# Fitting a minibinder to a MerR family regulator

The surface covered by this binder is a mostly helical patch on a MerR family transcriptional regulator from Lactobacillaceae. It mixes aromatic tyrosines and small polar residues with positively charged arginines and lysines.

Target sequence: MKKGSGIKEVSQKYNLSVYTIRYYEKIGLYKVPRNENGIRVFDGDTLLRINAIVYYRRAGISIKQIQQIFRTPTQDKEHIKIFLQTKEKLLKQLDDLEKTINFLDYKISYHEKELSKKDSKEMDIN

The 66-residue starting binder: QSLEDLLERFDPEGVDELIRRNAARTGDTTPESTRESAKRELDDDDGDDDEEFFALIERLLRLRQQ

Predicted starting complex, target first:
Amino acid sequence: MKKGSGIKEVSQKYNLSVYTIRYYEKIGLYKVPRNENGIRVFDGDTLLRINAIVYYRRAGISIKQIQQIFRTPTQDKEHIKIFLQTKEKLLKQLDDLEKTINFLDYKISYHEKELSKKDSKEMDIN
Amino acid sequence: QSLEDLLERFDPEGVDELIRRNAARTGDTTPESTRESAKRELDDDDGDDDEEFFALIERLLRLRQQ
Repeated sequence: MKKGSGIKEVSQKYNLSVYTIRYYEKIGLYKVPRNENGIRVFDGDTLLRINAIVYYRRAGISIKQIQQIFRTPTQDKEHIKIFLQTKEKLLKQLDDLEKTINFLDYKISYHEKELSKKDSKEMDIN
Repeated sequence: QSLEDLLERFDPEGVDELIRRNAARTGDTTPESTRESAKRELDDDDGDDDEEFFALIERLLRLRQQ
């Protein structure tokens, strides 16, 4: 088993600032043991928890909800409810993004057509 | 480093909370005051300075002052 990671390795691995990693510890999302030199050593279980926090936050789950999830590991129905509500919001956002991309495709096609007309006109003149 | 790249590495709830707590405690939102609040809140014996955080705070507070 790997002994542990330093905070700079964790920062790079999860694309989190050192401040954010320490903030999450300060508000109780995990506790990081320190070695004999007083330096934080992140073990595998802590890294798994940080990974979960990163995905929950990307999904829009609040810090308060994450604290509740971690405090109540056996409340499966309540966790499923949170995750399903979050998933539905993400699916709506995905649909909106798809519509936005389709609009851009329409605009790109329009300007490509106009550019083709200009190139043909310049060639005909010469 | 772009501001967007810098912002991705921070949790906005944590940054907003720090700014709010510092303003409530001191009445001051300058980068220097907020930087001191961050140092007080962090138990960091690793010896690392959080220059990345200070860069973010300075840029955000300058934008708010416009």

At each step, a script made substitutions in the best design so far. All structures, and all gains, losses and ties in binding, were computed rather than measured.

## The binder's loops and neighbouring helices

Step 1 made D45W in a loop of the starting binder, which had no reliable placement on the target. The substitution was predicted to diminish binding. The variant could not be placed either, leaving no contacts to explain why.

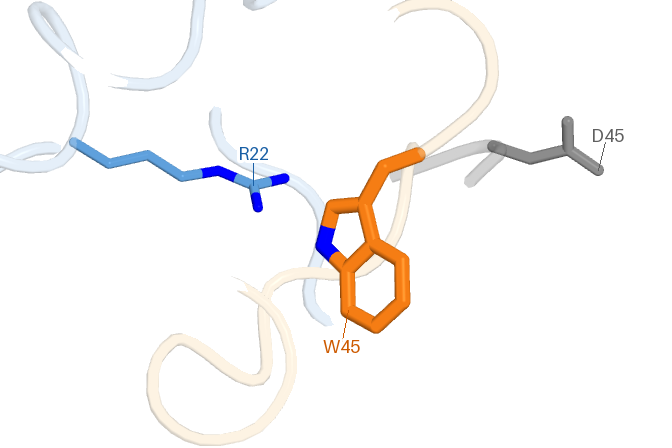
D45W near target Arg22, with the old side chain gray, the new one orange and target residues blue. The close-ups each come from a single predicted structure, whose polar contacts are dashed; the text counts only contacts that most of the models share.

Step 2 combined D11S, G14F and L42F, again with no known contacts to start from. The set was predicted to be harmful. Its position on the target stayed uncertain, as did the cause.

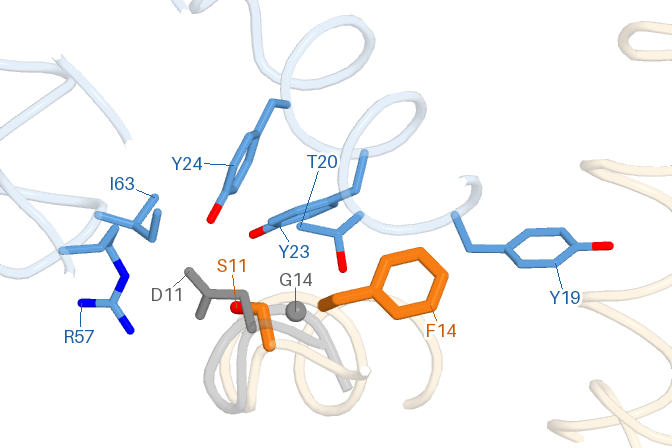
D11S and G14F near target Tyr19, Tyr23, Tyr24 and Arg57.

Step 3 made G14M in helix 2 and F53L in helix 4 of the same unplaced binder. The pair was predicted to boost binding and was carried forward. A defined complex emerged, with binder Met14 against target Thr20 and Tyr23, and binder Leu53 against target Tyr19. Methionine may have supplied nonpolar surface that glycine lacked, though either substitution could have been responsible.

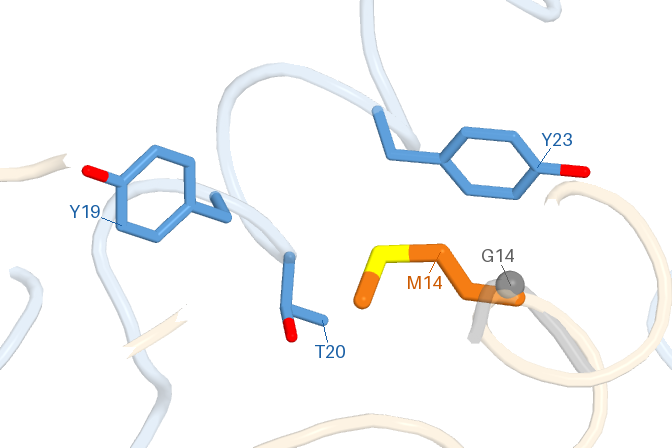
G14M beside target Tyr19, Thr20 and Tyr23.

## Around target Ser17 and Arg57

Step 4 tried F10W, M14L and E41D. Binder Phe10 had rested on target Ser17 and Tyr19, Met14 on target Thr20 and Tyr23, and Glu41 had grazed target Lys26. Predicted binding diminished sharply, and the binder lost its defined position. A larger ring or a shorter, branched side chain may have fitted poorly.

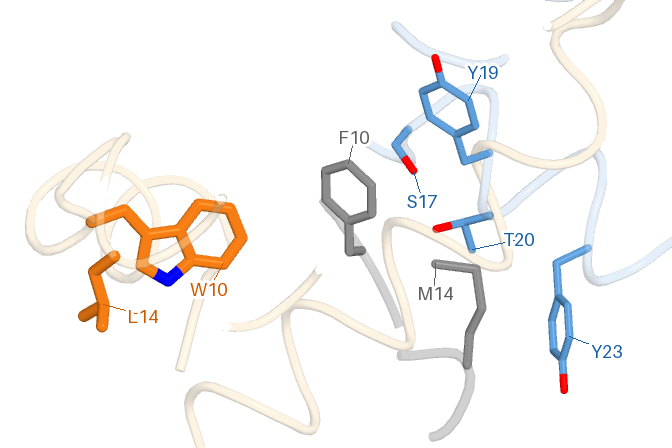
F10W and M14L overlaid on the earlier complex, with target Ser17, Tyr19, Thr20 and Tyr23.

Step 5 introduced R9Y, E13L and M14L. Besides Met14, this replaced binder Arg9, whose backbone hydrogen-bonded to target Ser17 and Thr20, and binder Glu13, which met target Ser62 and Ile63 and formed a salt bridge with Arg57. The trio was predicted to be very harmful. No dependable complex formed, perhaps partly because leucine cannot pair with arginine's charge.

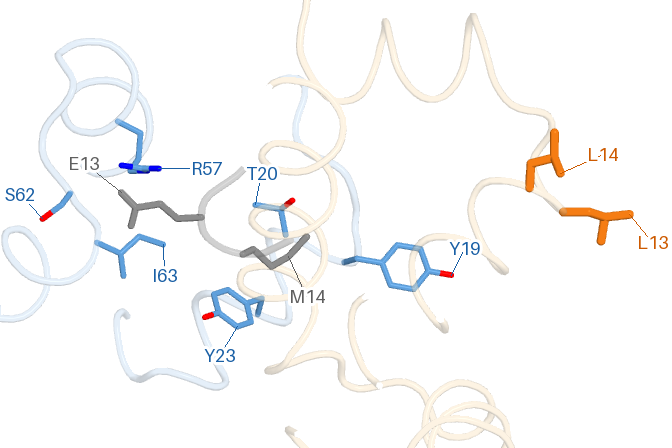
E13L and M14L overlaid on the earlier complex, with target Thr20, Tyr23, Arg57 and Ile63.

In step 6, D11I and E13G replaced two binder acids paired with target Arg57; Asp11 had also hydrogen-bonded to target Tyr24. They were predicted to diminish binding greatly. The binder's placement became uncertain, plausibly because both salt bridges were gone.

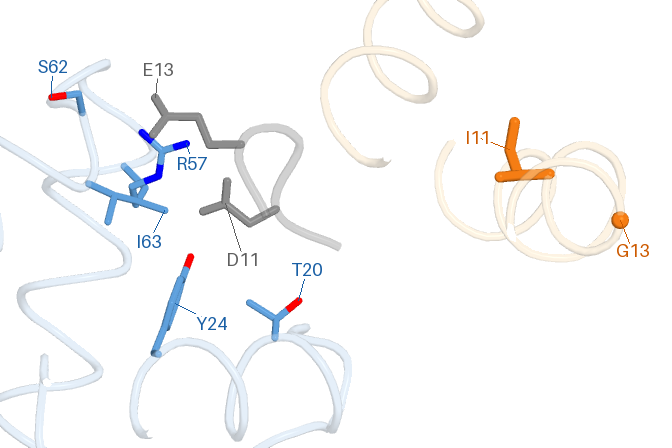
D11I and E13G overlaid on the earlier complex, with target Tyr24, Arg57 and Ile63.

Step 7 paired D46E with L53G. Binder Asp46 had brushed target Arg22, while Leu53 lay against target Tyr19. This was predicted to be very harmful, and no clear arrangement remained. Glycine may have both removed packing and loosened helix 4.

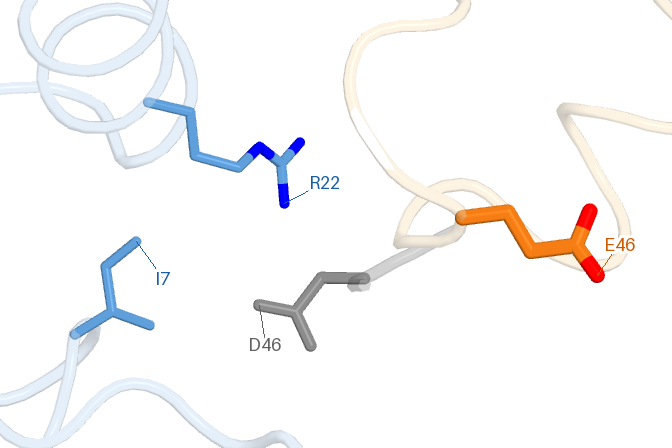
D46E overlaid on the earlier complex, with target Ile7 and Arg22.

## Around target Tyr19 and Tyr23

Step 8 made R20E, D43G and F54L. Binder Asp43 had formed salt bridges with target Arg34 and Arg40, while the other two had no consistent partner. The combination was predicted to be helpful, and all three were kept. Binder Leu54 now reached target Tyr19, Gly43 skimmed target Tyr19 and Arg22, and Glu17 hydrogen-bonded to target Tyr23. A closer fit to the tyrosines may have outweighed the lost salt bridges.

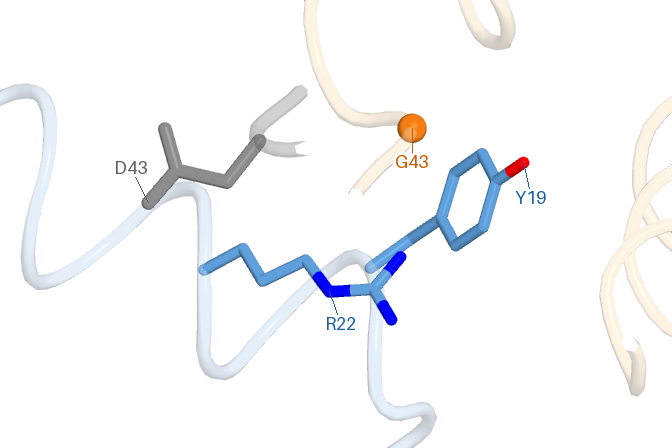
D43G near target Tyr19 and Arg22, with the old binder overlaid on the new complex.

Step 9 brought E17N, A38F and D49G. Binder Glu17 had touched target Tyr23, Ala38 had touched target Tyr19, and Asp49 had no lasting contact. The changes were predicted to diminish binding. Binder Asn17 kept the hydrogen bond but not the packing, and Phe38 hardly reached target Tyr19, suggesting a looser fit.

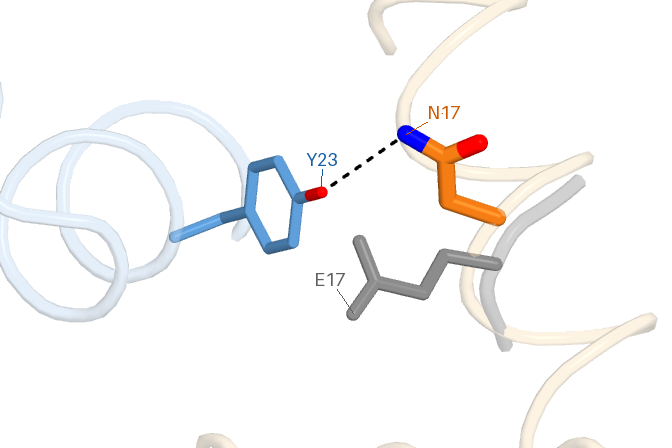
E17N beside target Tyr23.

Step 10 tested R9I and D49S. Of the two binder residues, only Arg9 had steadily engaged the target, at Asn15, Ser17 and Thr20. The pair was predicted to be harmful. Binder Ile9 preserved the backbone hydrogen bonds, but Asp11 lost its bond to target Thr20, and Glu13 and Glu17 lost packing, so the cost may have been indirect.

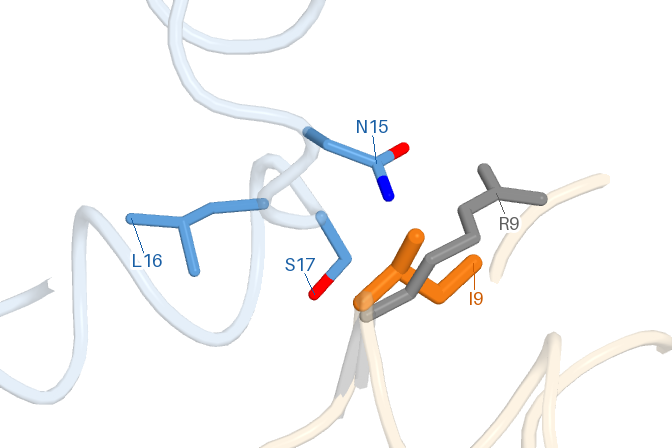
R9I beside target Asn15, Leu16 and Ser17.

Step 11 made only L42D, in helix 3. Binder Leu42 had nestled against target Tyr19 and Tyr23, its backbone hydrogen-bonded to target Arg22. Binding was predicted to diminish. The aspartate found no steady partner and the binder shifted, probably because a short, charged side chain suited the aromatic surface poorly.

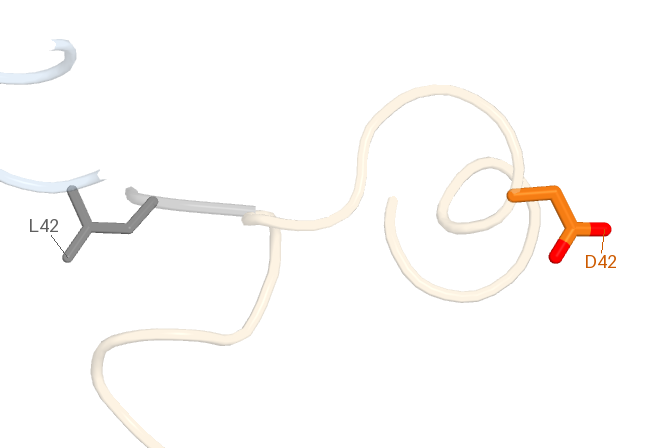
L42D, with the old binder overlaid on the new complex.

## The turn between binder helices 1 and 2

In step 12, E8Y replaced a binder glutamate hydrogen-bonded to target Asn15. It was predicted to be harmless, with binding about unchanged, and was not kept. The tyrosine leaned on target Arg58, apparently trading one contact for a comparable one.

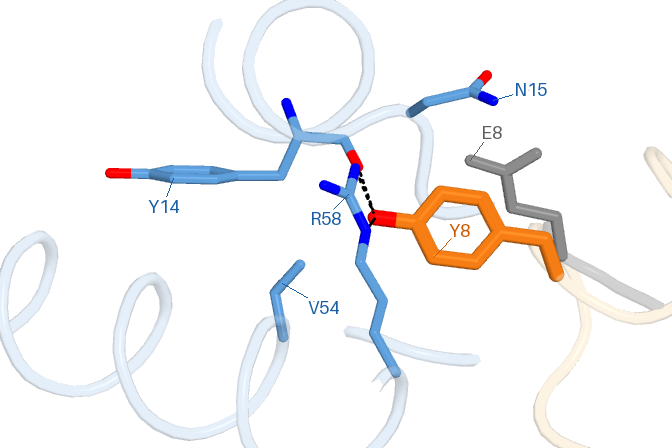
E8Y among target Tyr14, Asn15, Val54 and Arg58.

Step 13 combined R9E, D11G and L54F. Binder Arg9 had bonded to target Ser17 and Thr20, and Asp11 to target Thr20, Tyr24 and Arg57, while Leu54 touched target Tyr19. These were predicted to be harmful together. Binder Phe54 kept that tyrosine contact, but neither Gly11 nor Glu13 made a salt bridge to target Arg57, a likely cost.

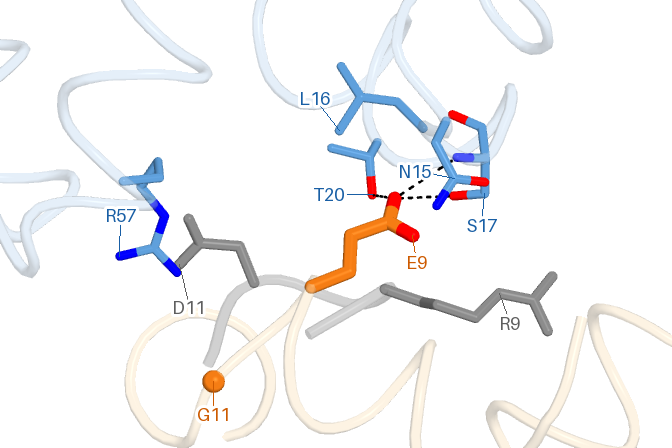
R9E and D11G near target Ser17, Thr20 and Arg57, with the old binder overlaid on the new complex.

Step 14 tried F10S, E41R and G43D. Binder Phe10 had rested on target Ser17, Glu41 had paired with target Lys26, and Gly43 had skimmed target Tyr19 and Arg22. The prediction was for diminished binding. Binder Ser10 hydrogen-bonded to target Ser17, but the binder moved and its Arg41 and Asp43 lacked steady contacts. Reversing the charge opposite a lysine may have contributed.

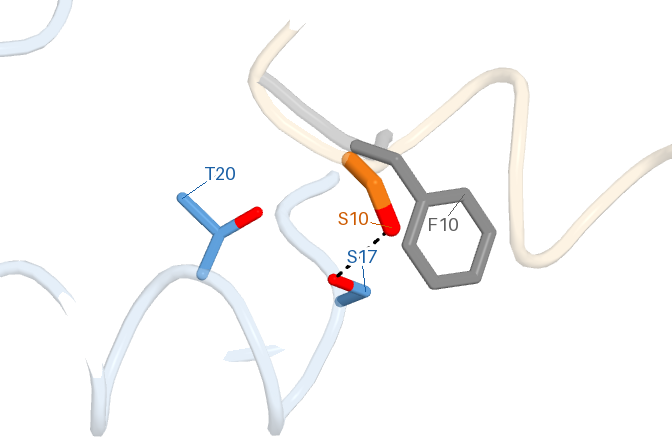
F10S beside target Ser17 and Thr20.

Step 15 made E13P, M14G and L53F. Binder Glu13 had contacted target Arg57 and Ile63, Met14 target Tyr19, Thr20 and Tyr23, and Leu53 target Val18 and Tyr19. The set was predicted to diminish binding severely, and the binder could no longer be placed. It undid step 3, and proline may have added to the damage by removing a salt bridge.

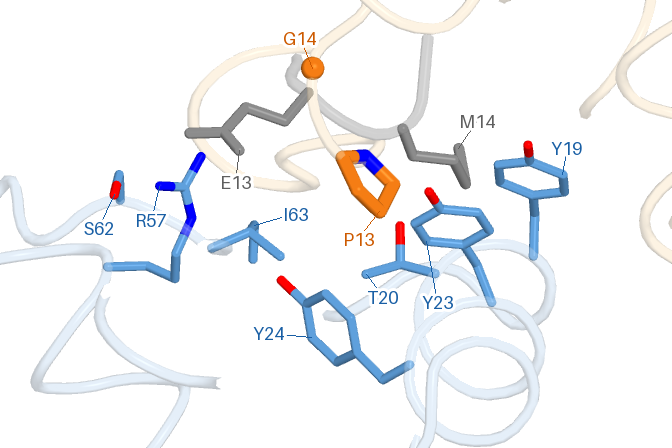
E13P and M14G near target Tyr19, Tyr23, Arg57 and Ile63.

Step 16 introduced E8F, E13Q and A38G, at binder positions that had touched target Asn15, Arg57 and Tyr19, respectively. They were predicted to be very harmful, leaving no trustworthy complex. Glutamine resembles glutamate without the charge, so the missing salt bridge was a suspect, as was glycine within helix 3.

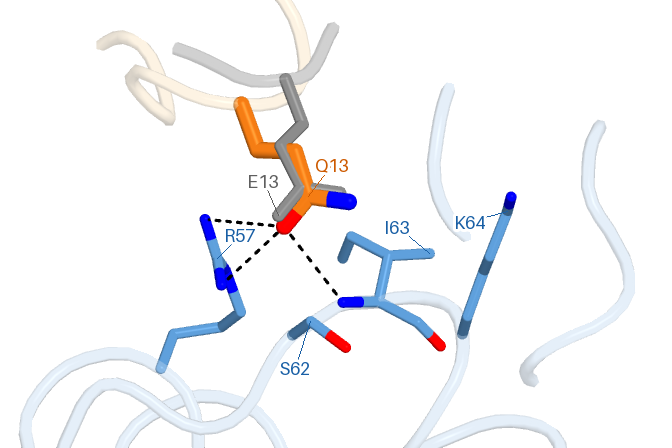
E13Q near target Arg57, Ser62, Ile63 and Lys64.

## Along binder helices 2 and 3

Step 17 made A23I in helix 2, where binder Ala23 had no regular contact with the target. It was predicted to boost binding greatly and was carried forward. The isoleucine had no such contact either. Elsewhere, binder Arg9, Phe10 and Glu13 gained packing against target Ser17, Tyr19 and Ser62, respectively, while binder Glu17 and Asp45 lost contacts. Isoleucine may have adjusted the binder's own fold, but the contacts did not establish a cause.

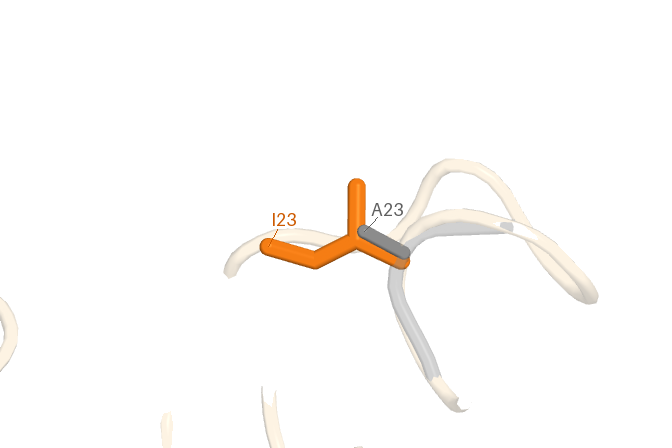
A23I in the binder, with no target residue near enough to draw.

Step 18 combined E41H, L42Y and G43V. Binder Glu41 had paired with target Lys26, Leu42 had lain against target Tyr19, Arg22, Tyr23 and Lys26, and Gly43 had made only glancing contact. Predicted binding diminished steeply. Binder His41 offered a hydrogen bond in place of the salt bridge, Tyr42 lost target Arg22, and Val43 had no steady partner. Both charge pairing and fit probably suffered.

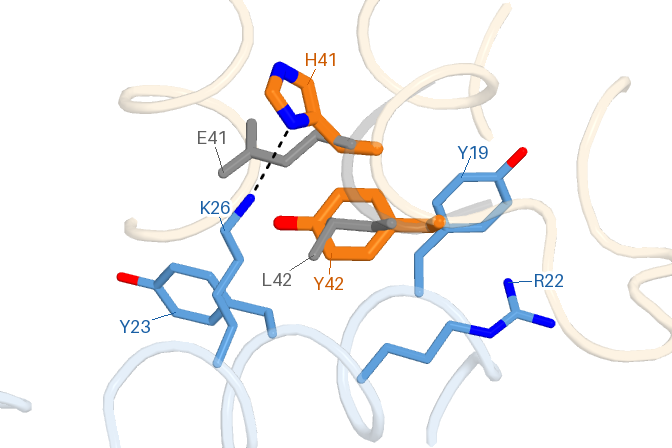
L42Y and E41H beside target Tyr19, Arg22, Tyr23 and Lys26.

Step 19 tested L42G alone, replacing the same binder leucine on that patch. It was predicted to be very harmful. The binder had no dependable position afterwards, suggesting that the leucine side chain had anchored it.

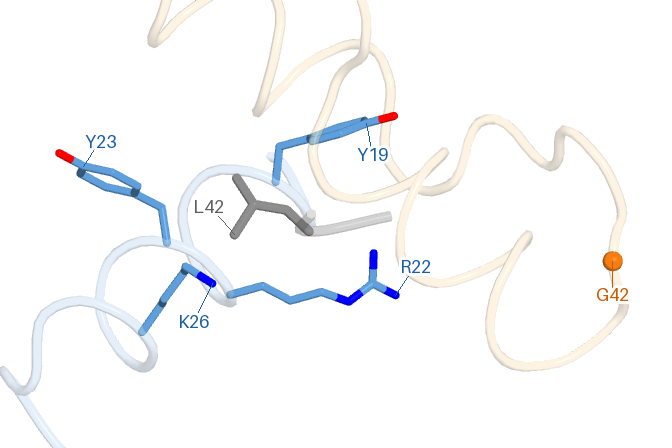
L42G overlaid on the earlier complex, with target Tyr19, Arg22, Tyr23 and Lys26.

## The whole interface

The best design overall came from step 17. It carried G14M, R20E, A23I, D43G, F53L and F54L, and was predicted to bind far better than the start.

Its sequence: QSLEDLLERFDPEMVDELIERNIARTGDTTPESTRESAKRELGDDDGDDDEELLALIERLLRLRQQ

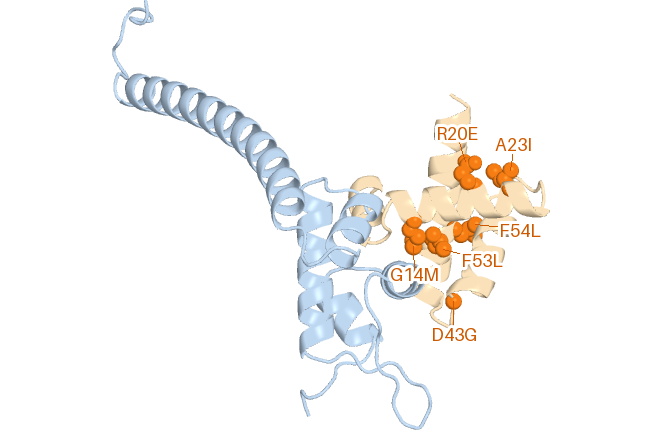
The final complex, with the target pale blue, the binder pale orange and side chains that differ from the start as orange spheres.

The predictions favored medium-sized nonpolar side chains against target Tyr19 and Tyr23. Binder Leu42 had the clearest support, since aspartate and glycine each did worse as lone substitutions. Binder Met14 and Leu53 arrived together and shared the credit, while Phe10 also covered target Tyr19.

Around that patch, they favored acids facing positive charges: binder Asp11 and Glu13 at target Arg57, and binder Glu41 at target Lys26, although none was tested alone. Binder Arg9 contributed backbone hydrogen bonds to target Ser17 and Thr20. Binder position 8 tolerated tyrosine, and position 23, away from the target, did much better with isoleucine than alanine.

By these predictions, a binder should avoid removing or charging the side chain at its position 42, stripping the nonpolar side chains at 14 and 53, or giving up the acids at 11, 13 and 41.